Substitutions in a nanobody against an HPr family phosphocarrier protein

The target was an HPr family phosphocarrier protein from a Planctomycetota bacterium.

Target sequence: MPVATGSDSLEMNNSNHIPTEPSLVRREVLVKNANGLHLLPCSLIARTVKEFDGTVKLFRGSQSANAKSIMDVIQLGAVCGTELVIEVEGHGASELMDRLEQLFADEFMTDR

Starting nanobody, the binder, numbered sequentially along its chain: EVQLVESGGGLVQAGGSLRLSCVASGIIDSDGLMAWYRQPPGNERDWVATIEGSRTAYADSVKGRFTVSRDNAKNTLYLQMNSLEPEDTATYYCWDYEADIWGQGTLVTVSS

In silico complex, binder last:
Amino acid sequence: MPVATGSDSLEMNNSNHIPTEPSLVRREVLVKNANGLHLLPCSLIARTVKEFDGTVKLFRGSQSANAKSIMDVIQLGAVCGTELVIEVEGHGASELMDRLEQLFADEFMTDR
Amino acid sequence: EVQLVESGGGLVQAGGSLRLSCVASGIIDSDGLMAWYRQPPGNERDWVATIEGSRTAYADSVKGRFTVSRDNAKNTLYLQMNSLEPEDTATYYCWDYEADIWGQGTLVTVSS
């Protein structure tokens, strides 16, 4: 190991060693939009998670839905004021969770 | 290009029935997600019913009274509306998820 470069090579590798392993992330979200999770918000969720290589689930209490399925999500019956838990598992789960939280926070930026 | 044309609206007595049609011109996914929305006078567009493949879903306000179906040979989506109430008065719109297009709507007026 060269003495001139050995002490700081670890720091350069840290910028390039972002873990690629799958992770599991859970967050609580609130349905804030007046009409709740009707078809258009559900379709936006499904489009957002469509190409994610992993699992995405929404929970309303004990009831669960595959977020990639518009029909599963709409059947949660999540009206305005409903608290949901999002569960994301896979490579890039944290980044996808951030996008999903933003969708709920922005009230799905749809024509309601 | 795909276009959607709704028809079958009109004036009907409370308690009566109507069947709406939405004819798609062009190529659509026969198992794809399509939906009915309605816009009551002076109000926002509300989701009514959705079909994807053999699965269907309905807004609570129409469950048990409305049935969505389609005839793929005719590229036509239907909404059978029974036990109509004055609150069902609206312009009814057809929506195709994949193409993200709406029809121009058909007016349903339910008189007491």

All structures and outcomes reported here were computed, not measured, and remain unverified predictions.

The first step put valine in place of Arg55, a residue in the binder's CDR2 loop that lay against the target's Met71 and formed a salt bridge with its Asp72. This was expected to hurt badly, and the starting design was kept. No reliable binding arrangement emerged, possibly because a short, uncharged side chain cannot pair with Asp72.

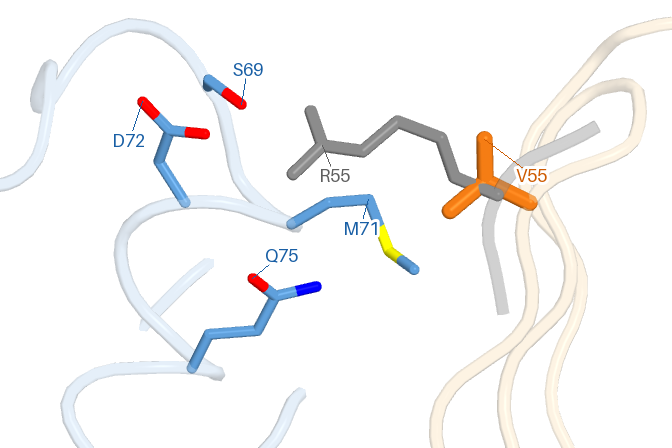
Valine (orange) in place of Arg55 (gray), with the target's Ser69, Met71, Asp72 and Gln75 (blue). Throughout, dashed lines are the polar contacts of just the one model drawn; the text goes by what most predictions agree on, which may be fewer bonds.

Tyrosine was then tried in place of the same Arg55. The calculation strongly disfavored it, and the arginine stayed. The binder shifted, with Tyr55 hydrogen-bonding to the target's Thr110 and touching its Arg112, while the binder's Tyr37 lost hydrogen bonds to the target's His38 and Leu40. The salt bridge had probably helped hold the original orientation.

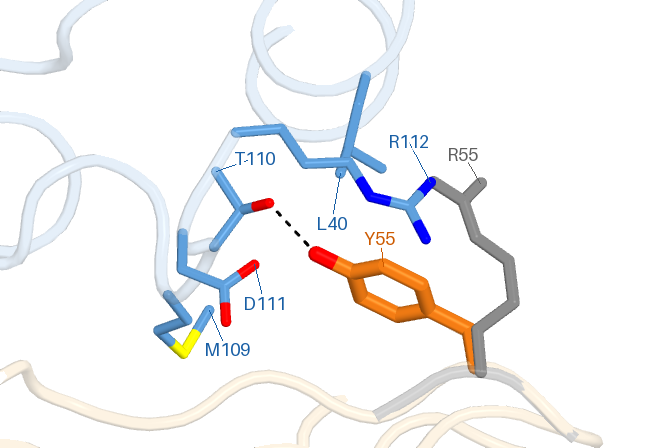
Tyrosine in place of Arg55, with the old binder overlaid on the new pose and the target's Leu40, Thr110 and Arg112 among the residues drawn.

The next step combined serine in place of Arg55 with phenylalanine in place of Tyr97, a CDR3 residue that touched the target's Ser43, Arg47 and Ile70 and made a backbone hydrogen bond to Arg47. The pair was expected to do considerable harm and was dropped. The complex could not be modelled with confidence. Another loss of the salt bridge was a plausible cause, although this step could not separate the two substitutions.

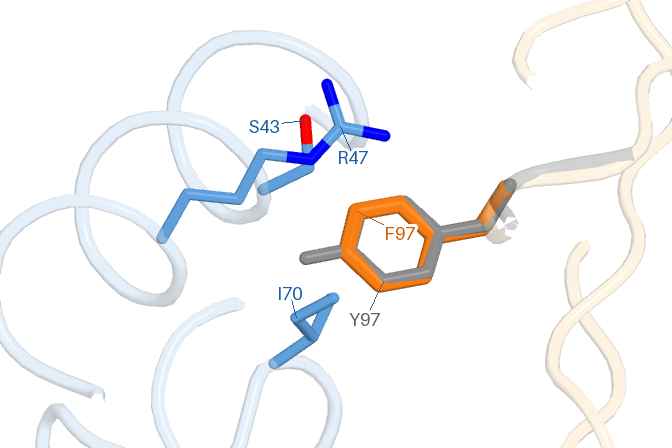
Phenylalanine in place of Tyr97, with the target's Ser43, Arg47 and Ile70.

Two CDR2 substitutions followed: isoleucine in place of Thr50, which touched the target's Leu39, and valine in place of Glu52, which touched its Met71. Together they were heavily disfavored, and neither was kept. The model found no convincing fit. Added bulk at position 50, the shorter, uncharged side chain at 52, or both could have been responsible.

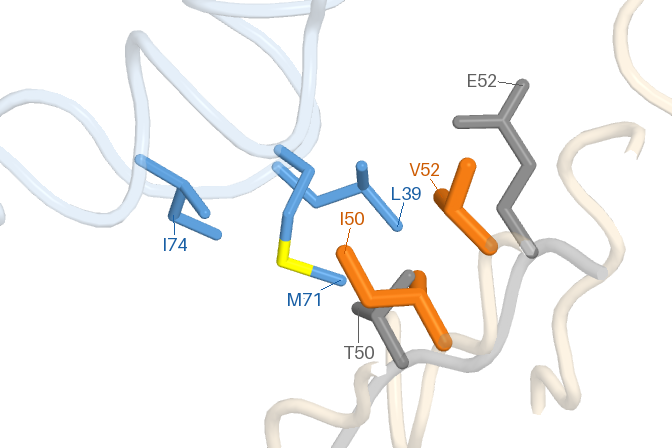
Isoleucine in place of Thr50 and valine in place of Glu52, with the target's Leu39, Met71 and Ile74.

Phenylalanine in place of Tyr97, the binder residue beside Ser43, Arg47 and Ile70, was next tested alone. It was expected to hurt, so the starting design remained the best so far. Phe97 retained the tyrosine's contacts, and small gains and losses elsewhere offered no clear explanation. The missing hydroxyl may have mattered next to the polar Ser43 and Arg47.

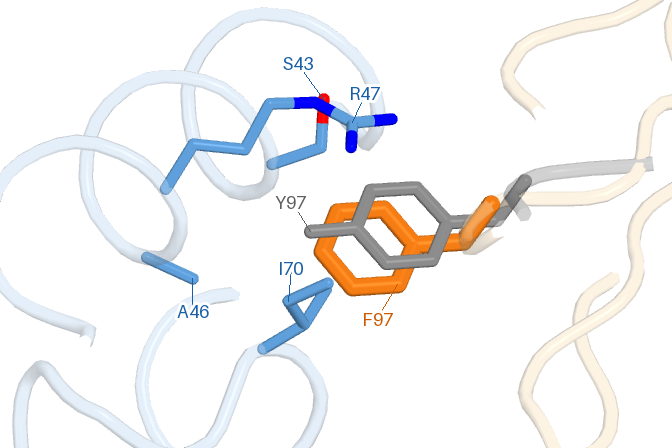
Phenylalanine in place of Tyr97, with the target's Ser43, Ala46, Arg47 and Ile70.

The following step introduced tryptophan in place of Asp100, a CDR3 residue with no consistent target contact. The calculation favored this variant, which became the best design so far. Trp100 rested against the target's Leu40, Ser43, Leu44 and Arg47, although the binder's Tyr97 gave up its backbone hydrogen bond to Arg47. The broad ring probably helped by covering nonpolar helix surface that the aspartate had left unused.

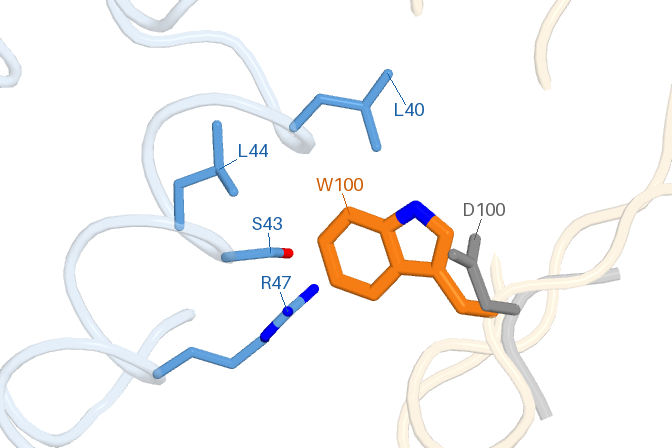
Tryptophan in place of Asp100, with the target's Leu40, Ser43, Leu44 and Arg47.

With Trp100 carried forward, serine was put in place of Tyr97, which now touched the target's Ser43 and Ile70. A large setback was expected, and the tyrosine was retained. Ser97 only grazed those two residues, and the binder's Tyr37 lost its hydrogen bond to the backbone of the target's Leu40. Serine was apparently too short to fill the site.

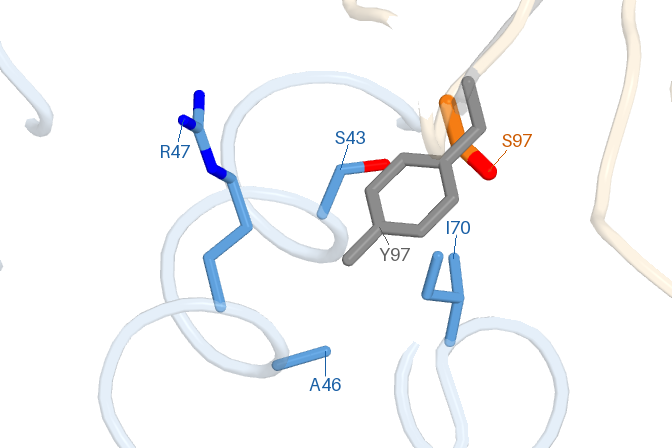
Serine in place of Tyr97, with the target's Ser43, Ala46, Arg47 and Ile70.

In CDR1, asparagine was tried in place of Ala35, which made only marginal contact with the target's Leu39. This was strongly disfavored by the calculation and was discarded. Asn35 of the binder pressed against Leu39, but the nearby Tyr37 no longer lay against the target's Leu40. A larger, polar amide probably suited this tight, nonpolar spot poorly.

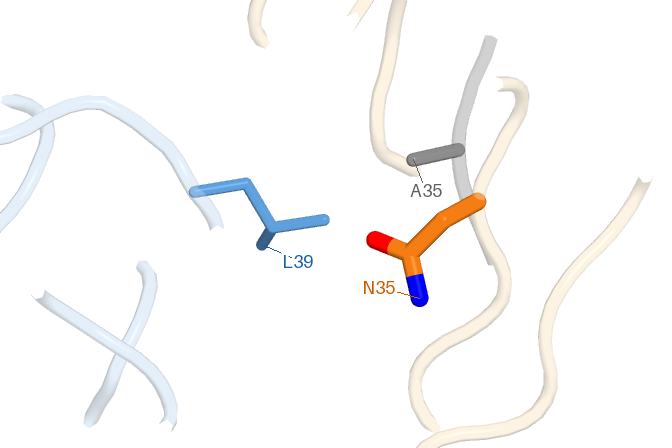
Asparagine in place of the binder's Ala35, with the target's Leu39.

Methionine was then placed in CDR3, in place of Trp95, whose ring lay against the target's Leu39 and Leu40. The substitution was expected to hurt severely and was not adopted. No dependable model of the complex resulted. Methionine is hydrophobic, but its thin, flexible chain probably could not replace a broad, rigid surface across both leucines.

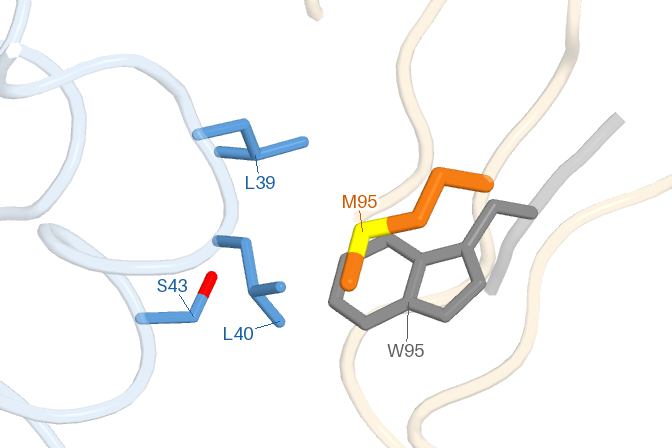
Methionine in place of Trp95, with the target's Leu39, Leu40 and Ser43.

Next came glutamine in place of Thr50, the CDR2 residue next to the target's Leu39. The calculation weighed heavily against it, leaving the best design so far unchanged. The binder could not be positioned reliably, perhaps because a long, polar side chain had neither room nor a hydrogen-bonding partner beside the leucine.

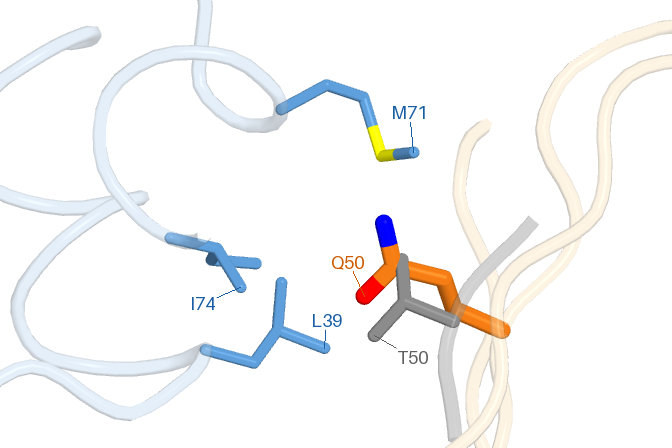
Glutamine in place of Thr50, with the target's Leu39, Met71 and Ile74.

Another step put histidine in place of Trp95, over the target's Leu39 and Leu40. It was strongly disfavored, and the tryptophan stayed. As with methionine, the binding arrangement was uncertain. A smaller, more polar ring was evidently not enough, which suggested that the site needed both the size and the nonpolar face of tryptophan.

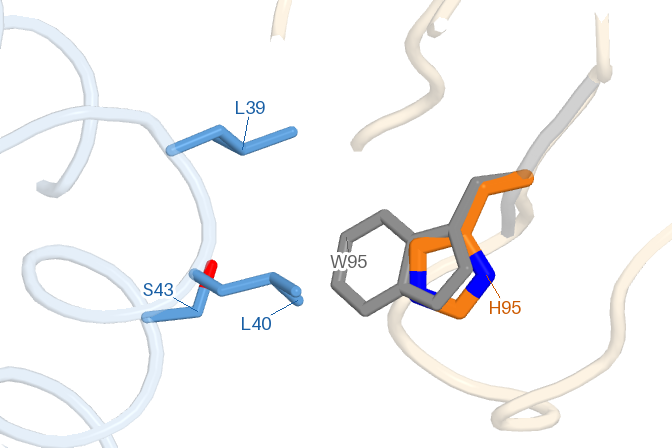
Histidine in place of Trp95, overlaid on the earlier design's pose, with the target's Leu39, Leu40 and Ser43.

Threonine was tested in place of Glu52, which lay against the target's Met71 in the best design so far. It was expected to hurt substantially and was set aside. Thr52 still touched Met71, while the binder's framework residue Glu44 moved away from the target's Asp111 and Arg112. These changes did not readily explain so large a loss.

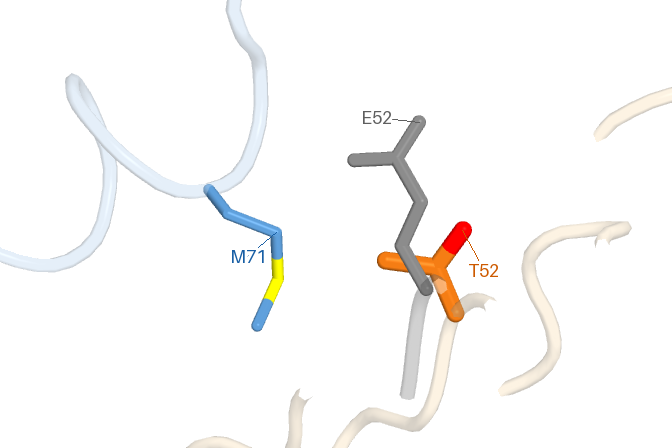
Threonine in place of Glu52, with the target's Met71.

Phenylalanine in place of Tyr97 was then examined with Trp100 present, where the tyrosine touched the target's Ser43 and Ile70. This time the calculation disfavored it strongly, and it was again left out. The contacts were unchanged and gave no explanation, though both tests of this substitution alone were consistent with a preference for a polar tip at position 97.

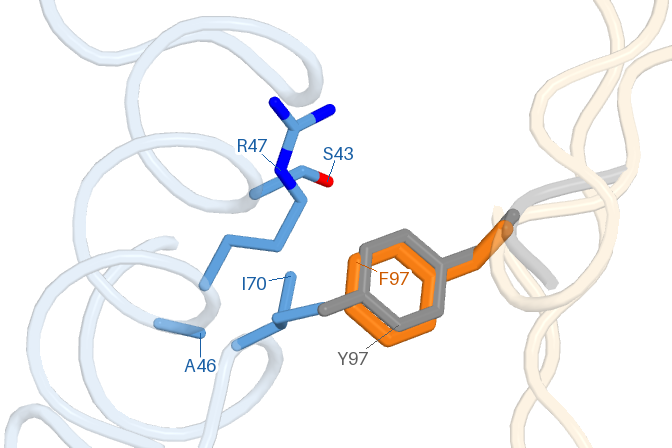
Phenylalanine in place of Tyr97, with the target's Ser43, Ala46, Arg47 and Ile70.

The next step paired glutamate in place of Ala57, a CDR2 residue that just brushed the target's Met71, Ile74 and Gln75, with glutamate in place of Tyr97, beside its Ser43 and Ile70. The combination was expected to help, and both were carried forward in the new best design so far. Glu57 lay against all three of its neighbors and hydrogen-bonded to Gln75. Glu97 kept the tyrosine's contacts, hydrogen-bonded to Ser43, and engaged the target's Arg47 through a salt bridge and a backbone hydrogen bond. Further hydrogen bonds linked the binder's Tyr37, Glu44 and Glu98 to the target's Leu39, Asn35 and Arg47, respectively. Both glutamates seemed to supply reach and a matching polar end, but the gain could not be assigned to either alone.

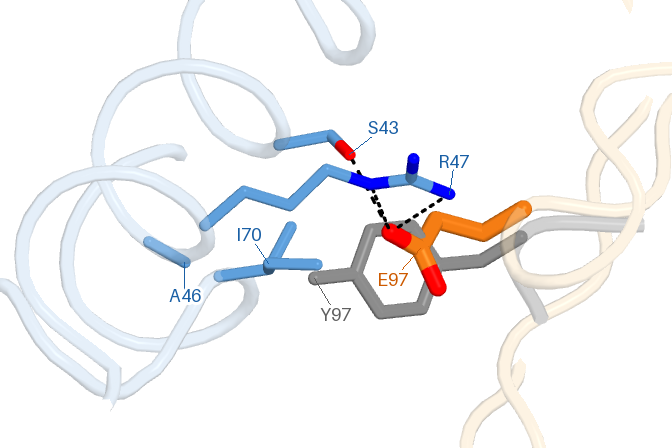
Glutamate in place of Tyr97, with the target's Ser43, Ala46, Arg47 and Ile70.

Isoleucine was then put in place of the new Glu57, which contacted the target's Met71, Ile74 and Gln75. The calculation strongly disfavored the exchange, so the glutamate remained. Ile57 touched only Met71 and could not hydrogen-bond to Gln75. The position therefore appeared to reward length and a hydrogen-bond acceptor more than added hydrophobicity.

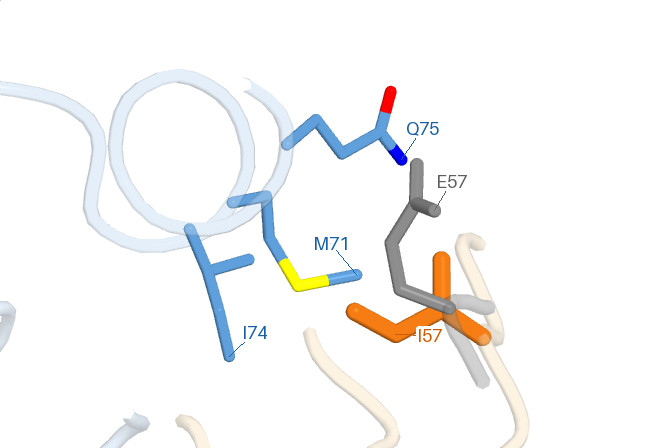
Isoleucine in place of Glu57, with the target's Met71, Ile74 and Gln75.

Valine was tried in place of Thr50, which by now touched both Leu39 and Met71 of the target. It was favored by the calculation and became part of the best design so far. Val50 kept both contacts, while the binder's Trp47 gained contact with the target's His38 and its Leu33 lost contact with Leu39. Valine has nearly the shape of threonine, with a methyl replacing the hydroxyl, so it probably matched the nonpolar surroundings without the extra bulk of glutamine or isoleucine.

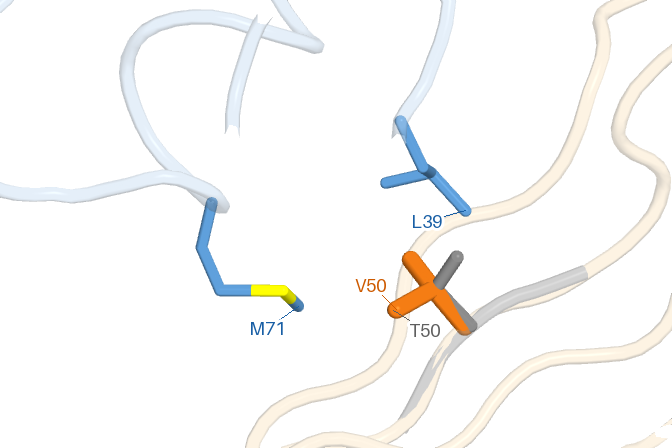
Valine in place of Thr50, with the target's Leu39 and Met71.

In CDR1, phenylalanine was introduced in place of Leu33, which touched the target's Ile70. This was expected to hurt considerably, and the leucine was kept. Phe33 reached the target's Leu39, Ile70, Met71 and Ile74, but the binder's Tyr37 lost contact with His38 and its hydrogen bond to the Leu39 backbone. The larger ring probably won its contacts by disturbing that polar anchor.

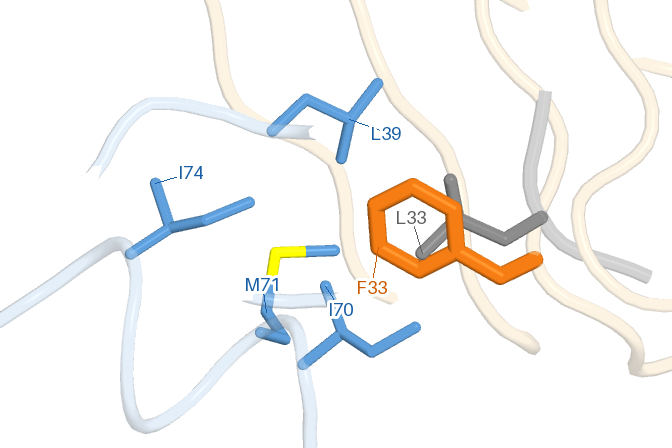
Phenylalanine in place of Leu33, with the target's Leu39, Ile70, Met71 and Ile74.

The best design overall carried Val50, Glu57, Glu97 and Trp100. The calculation favored it by a wide margin over the starting nanobody, and its interface was predicted with confidence.

Final sequence: EVQLVESGGGLVQAGGSLRLSCVASGIIDSDGLMAWYRQPPGNERDWVAVIEGSRTEYADSVKGRFTVSRDNAKNTLYLQMNSLEPEDTATYYCWDEEAWIWGQGTLVTVSS

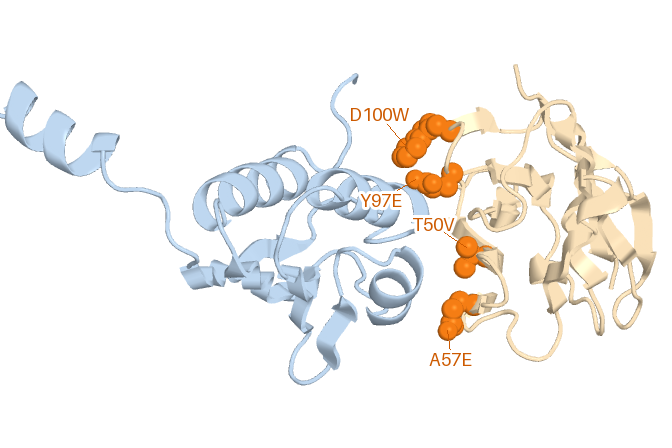
The final complex, with the target in pale blue, the binder in pale orange and the side chains that differ from the start as orange spheres.

Taken together, the predictions favored a binder that covered the target's nonpolar helical surface and matched the polar residues around it. Tryptophans at binder positions 95 and 100 spanned Leu39, Leu40 and Leu44, supported by the framework residues Trp47 and Trp102, while Tyr37 hydrogen-bonded to His38 and the adjacent backbone. Near Leu39, Met71 and Ile70, modest nonpolar side chains were preferred: alanine at binder position 35, valine at 50 and leucine at 33. At the edges, the favored arrangement placed the binder's Arg55 against Asp72, Glu57 against Gln75, and Glu97 against Ser43 and Arg47, with Glu52 retained beside Met71.

The predictions argued against removing the positive charge at position 55, shrinking Trp95, shortening Glu52, or using short or purely nonpolar side chains at 57 and 97. They also disfavored extra bulk at 33, 35 and 50, even where it added contacts, particularly when the binder's Tyr37 lost part of its hold on the target.